Engineer: The target sequence, from a DUF1801 domain-containing protein of a Chitinophagaceae bacterium, is: MPGNVDAYLFTLTDPQQIIANRLRLLLFELVPEIQEKLSFNIPFYHYFGMFCYINAIPDGIDLGFCRGKDLVEEFPHLESRNRAIVASVTLYSLTDIYEKEVRAMIVAAALWNEEAKKKKIPMVKKMKPLKESSR

The starting nanobody is: QVQLVESGGGLVQPRGSLRLSCAASGFSVSRTIISWYRQAPGKEREMVSTILRSGKYKNYSDSVKGRFTISRDNAKNTVYLHMNSLKPEDTAVYYCNAVLGDSDPWGQGTQVTVSS

Folding the sequences together gives this model.
Amino acid sequence: MPGNVDAYLFTLTDPQQIIANRLRLLLFELVPEIQEKLSFNIPFYHYFGMFCYINAIPDGIDLGFCRGKDLVEEFPHLESRNRAIVASVTLYSLTDIYEKEVRAMIVAAALWNEEAKKKKIPMVKKMKPLKESSR
Amino acid sequence: QVQLVESGGGLVQPRGSLRLSCAASGFSVSRTIISWYRQAPGKEREMVSTILRSGKYKNYSDSVKGRFTISRDNAKNTVYLHMNSLKPEDTAVYYCNAVLGDSDPWGQGTQVTVSS
């Protein structure tokens, strides 16, 4: 078993490895204060609480956002798949990162994690009417 | 080519109002995340407000909540920051930012000065 994220990523084969490495770079670029560690045997990321994870799937990567169900109306490629709070996007190539708007997903999820933490919104989702910080 | 241009800044008295505009070209504001940031002298740039792609989700920093409103006019391809009840602490250069698929363009900023 890998003992850290670097070791985990090294064990992957393509297309998983190239996609996962690119996502890691994007996460640090777009959310510079993000914290990374290996949890549940995969890369997990923290930013105002649990934020996202990179999970290998057959021939690709599943990028899961821990508060992602709150964002599914914003992003057509973000899918909850009957999960309580998580929504994820499946990526089978570097081109999918662009075509499925992953940069925008990361930014929106970071803003939402910060907002949700400040408002003490629990991870177990209760959809709030008019999710505006001004109210 | 992609561009954001801020306008509407100026000198205003305390408790006054201003409307800032962020006019976009080369992309549609309805398909992007648009944020307002500000930077006061000697301080780090801070997020002020964000509007998501649907326009239903809007976010405000605690320091402006209840006083500022973000809105979008898709026909004019412009995002607004409506600033009310202005305080000297709101004095800063205000920037807009967009998140695109391959880049995060910034405007050049507009100065807001609230006199004491």

Where is the site?

Analyst: On a mostly helical surface including the target's Leu71 to Pro76 and Tyr98 to Lys118. Numbering is sequential along each chain, not by an antibody scheme. All structures and binding outcomes here are computed, and none is measured.

Engineer: The start has no reliable pose, so its CDR2 Arg53 has no known partners. Does R53K raise predicted binding?

Analyst: It does, and becomes the running best. Lys53 forms a salt bridge with target Glu101 and hydrogen bonds to Glu74. Arginine is also positive, so lysine's slimmer tip may simply fit better.

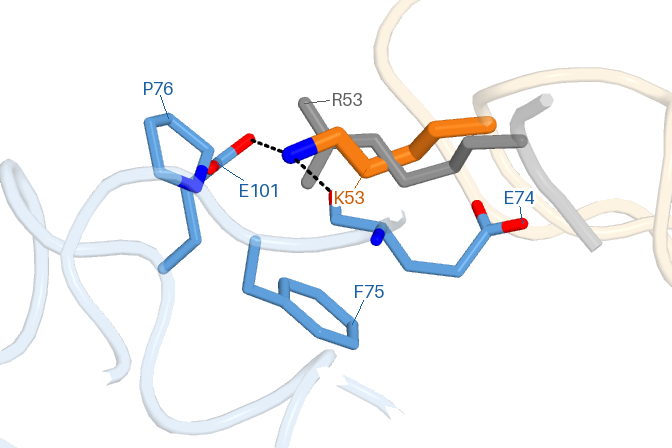
R53K beside target Glu74 and Glu101, with the old side chain gray, the new one orange and target residues blue. Only one of the repeated predictions is pictured each time, with dashes for its possible hydrogen bonds; the description keeps to bonds found in a majority of the models.

Engineer: CDR3's Asp104 pairs with target Arg103 but lies near the like-charged Glu29. With D104Y, would the complex be more or less stable?

Analyst: Less stable, as modelled. Tyrosine rests against target Leu30, but the salt bridge goes and binder Val99 leaves target Val107. The bulky ring may displace the loop.

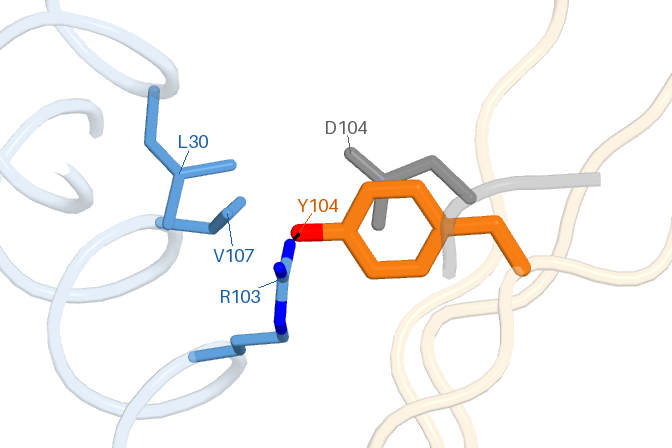
D104Y with target Leu30, Arg103 and Val107.

Engineer: In CDR2, Thr50 lies against target Leu111 and Tyr57 against Trp112. True or false: T50A+Y57K+D104P, which also replaces that aspartate, would favor binding.

Analyst: False; predicted binding falls sharply, with no dependable pose. Losing nonpolar contact or stiffening CDR3 could each be responsible.

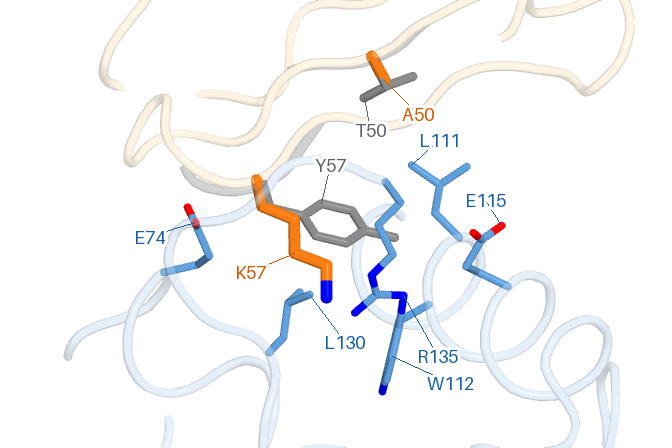
T50A and Y57K, overlaid on the earlier pose, near target Leu111 and Trp112.

Engineer: CDR1's Ile33 nestles against target Ala104, Val107 and Ala108, Thr50 meets Leu111, and CDR3's Ser103 grazes target Arg103. Is I33Y+T50F+S103Q neutral?

Analyst: No, it's predicted to be very detrimental, leaving the pose uncertain. Two added rings may overcrowd the helix face.

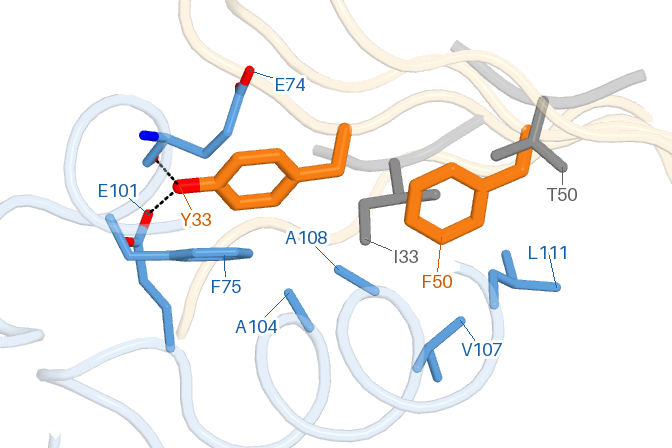
I33Y and T50F with target Ala104, Val107, Ala108 and Leu111.

Engineer: Binder Lys53 and Ser54 hydrogen bond to target Glu74, Lys53 also pairs with Glu101, and Lys58 has no lasting partner. Does K53N+S54D+K58Q raise binding?

Analyst: It doesn't; it greatly lowers predicted binding, and no clear pose emerges. Removing two positive charges and adding a negative one probably suits this acidic patch poorly.

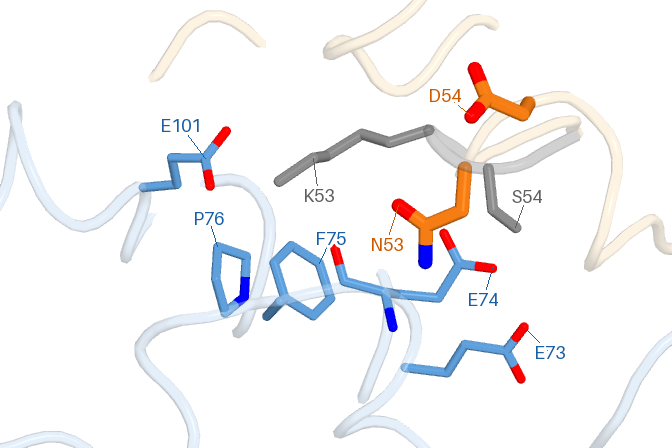
K53N and S54D, overlaid on the earlier pose, near target Glu73, Glu74 and Glu101.

Engineer: CDR3's Asp102 only brushes target Tyr98 and Arg103. Would D102Y make the complex more or less stable?

Analyst: About equally stable in the prediction, so it isn't kept. Tyrosine touches the same pair just as lightly, suggesting a peripheral position.

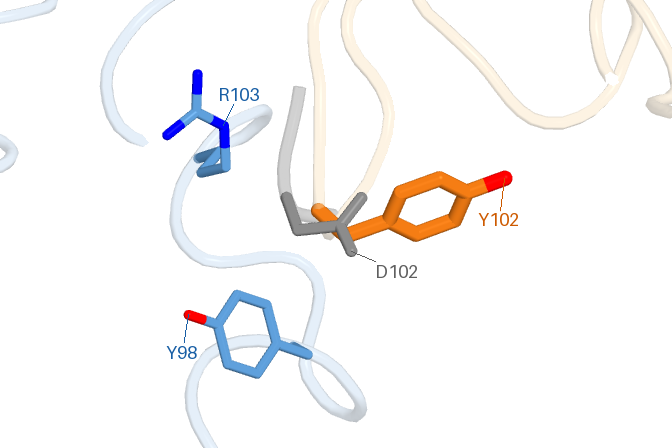
D102Y with target Tyr98 and Arg103.

Engineer: CDR2's Leu52 sits against target Glu74 and Ala108, while the backbone of CDR3's Leu100 hydrogen bonds to Arg103, which Asp102 skims. True or false: L52F+L100M+D102V would favor binding.

Analyst: False; it's expected to disfavor binding strongly. With no trustworthy pose, the contacts can't identify a cause.

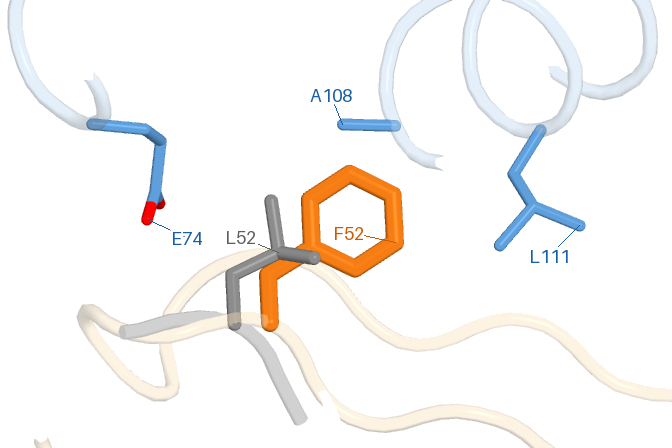
L52F with target Glu74, Ala108 and Leu111.

Engineer: Binder Ser54 hydrogen bonds to target Glu74 through backbone and side chain. Is S54T neutral?

Analyst: No, it's predicted to be beneficial, and joins the running best. Threonine keeps both bonds and also packs against Glu74, presumably thanks to its extra methyl. The gain comes despite binder Lys65 losing a salt bridge to target Glu115.

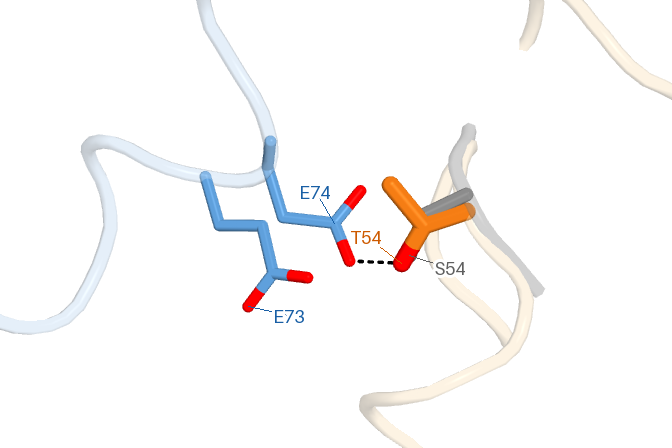
S54T with target Glu73 and Glu74.

Engineer: Back to binder Leu52, against target Glu74 and Ala108, and Leu100 and Asp102, by Arg103. Does L52F+L100I+D102S raise binding?

Analyst: It doesn't; predicted binding drops. Phe52 additionally reaches target Leu111, and Ser102 stays marginal. Ile100 loses the backbone bond to Arg103, while binder Gly101 gains one. CDR3 may have shifted, but no single edit can be blamed.

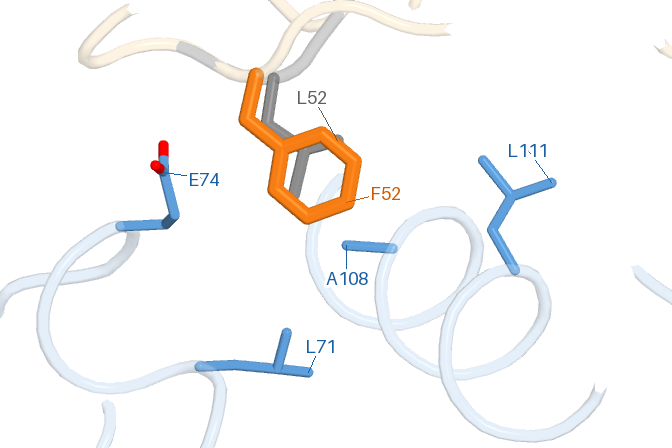
L52F with target Leu71, Glu74, Ala108 and Leu111.

Engineer: Binder Thr50 contacts target Leu111, Leu52 contacts Glu74 and Ala108, and Asn59 hydrogen bonds to Glu115. Is the complex more or less stable with T50N+L52T+N59D?

Analyst: Far less stable, as computed, with no settled pose. The mutant likely offers too much polarity to a greasy surface, and Asp59 could repel Glu115.

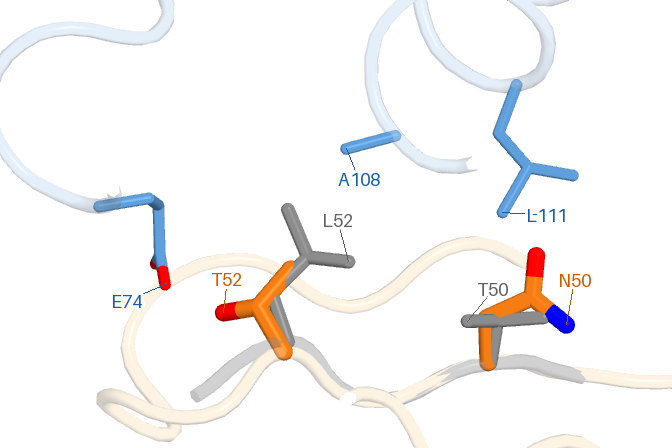
T50N and L52T, overlaid on the earlier pose, near target Glu74, Ala108 and Leu111.

Engineer: CDR1's Arg31 just reaches target Glu101, and binder Ile33 and Leu52 flank target Ala108. True or false: R31L+I33L+L52K would favor binding.

Analyst: False; predicted binding is much weaker and the pose unresolved. Burying lysine's charge near Ala108 is one possible cost, though it isn't isolated.

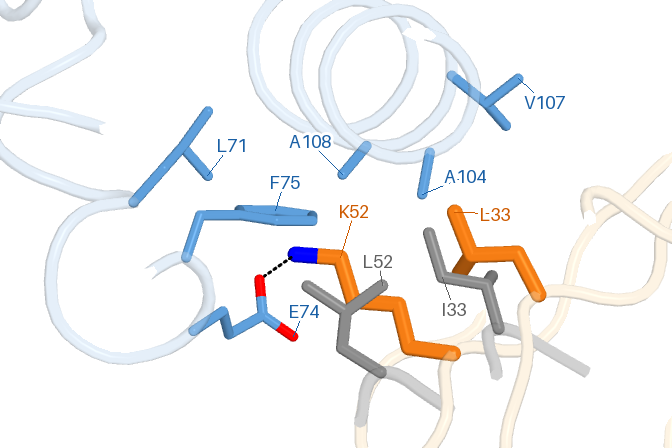
I33L and L52K with target Glu74, Ala104, Val107 and Ala108.

Engineer: Binder Tyr57 now only grazes target Glu74, and Ser103 grazes Arg103. Asp104 still pairs with Arg103 near Glu29. Is Y57F+S103G+D104T neutral?

Analyst: No, it's modelled as beneficial, and all three carry forward. Phe57 and Gly103 keep those faint contacts, and Thr104 brushes target Leu30 and Arg103. Binder Lys53 gains target Phe75, while Ile33 loses Val107. Relieving repulsion from Glu29 without adding much bulk may help, but the credit is shared.

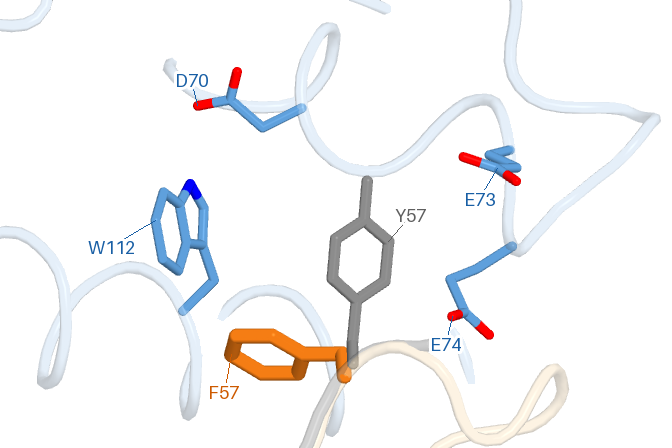
Y57F with target Glu73, Glu74 and Trp112.

Engineer: Binder Ile34 and Gly55 make no consistent contact, and Asp102 now leans on target Tyr98. Does I34M+G55L+D102Y raise binding?

Analyst: It doesn't; it lowers it in the prediction. Tyr102 keeps Tyr98, and the other two still don't engage. Binder Ile33 gains target Ala108, while Lys53 loses Phe75. Since D102Y alone looked neutral earlier, the other edits may be distorting the loops.

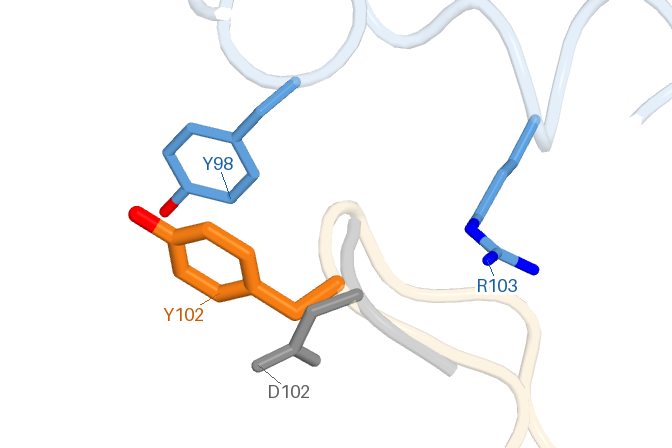
D102Y with target Tyr98 and Arg103.

Engineer: Binder Leu52 still rests on target Glu74 and Ala108. Would L52G alone leave the complex more or less stable?

Analyst: Much less stable, by prediction. Glycine makes no steady contact, and binder Thr54 loses its backbone bond to Glu74. Removing the side chain probably leaves a gap that nothing here fills.

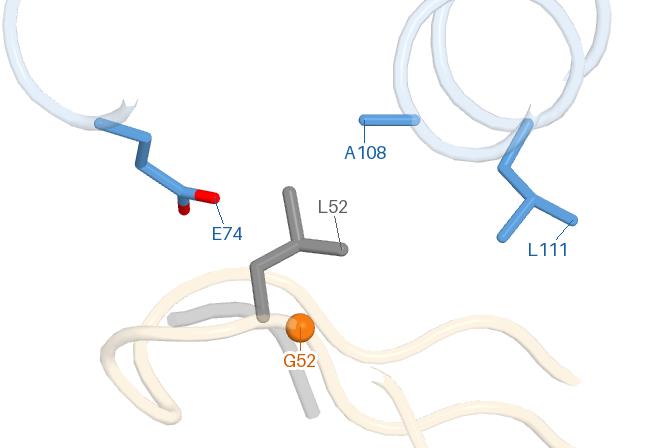
L52G with target Glu74, Ala108 and Leu111.

Engineer: Binder Ile33 touches target Ala104, Leu52 touches Glu74 and Ala108, and Lys58 has no regular partner. True or false: I33L+L52G+K58I would favor binding.

Analyst: True, as modelled, and it becomes the running best. Leu33 covers target Val107 and Ala108, Gly52 skims Glu74, and Ile58 stays unengaged. Binder Phe57 gains target Leu71 and Ala108, and framework Met47 gains Leu111, though Lys53 loses Phe75. Neighbors appear to repack into the space Leu52 vacates, so the cost of L52G depends on its company.

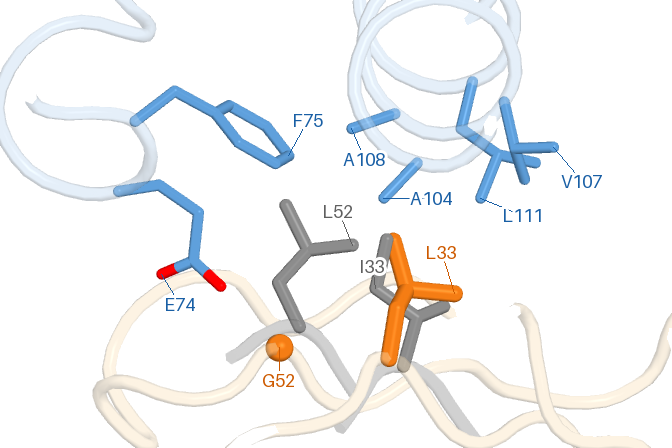
I33L and L52G with target Glu74, Val107, Ala108 and Leu111.

Engineer: Which design is best overall?

Analyst: That mutant, carrying I33L+L52G+R53K+S54T+Y57F+K58I+S103G+D104T. Its predicted binding is far better than the start's, with a confidently modelled interface.

Its sequence is: QVQLVESGGGLVQPRGSLRLSCAASGFSVSRTLISWYRQAPGKEREMVSTIGKTGKFINYSDSVKGRFTISRDNAKNTVYLHMNSLKPEDTAVYYCNAVLGDGTPWGQGTQVTVSS

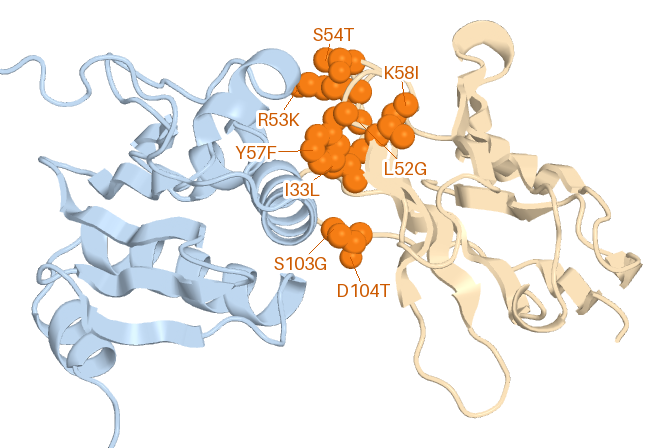
The whole final complex, with the target pale blue, the binder pale orange and side chains differing from the start as orange spheres.

Engineer: What does this target want from a binder?

Analyst: The predictions favor nonpolar cover over target Leu71, Ala104, Val107, Ala108 and Leu111, supplied by binder Leu33, Met47, Phe57 and Val99, with the compact Thr50 and Asn59 also against Leu111.

At the acidic edge, they favor lysine at binder position 53 for target Glu101 and threonine at 54 for Glu74. Binder Lys56, Lys65 and Asp62 add salt bridges to target Glu73, Glu115 and Lys118, respectively.

They disfavor tyrosine at binder position 104, and glycine at 52 without neighbors that repack. Less certainly, since these edits came in groups, they disfavor rings at 33, 50 or 52, a charge at 52, and acids facing the target's glutamates.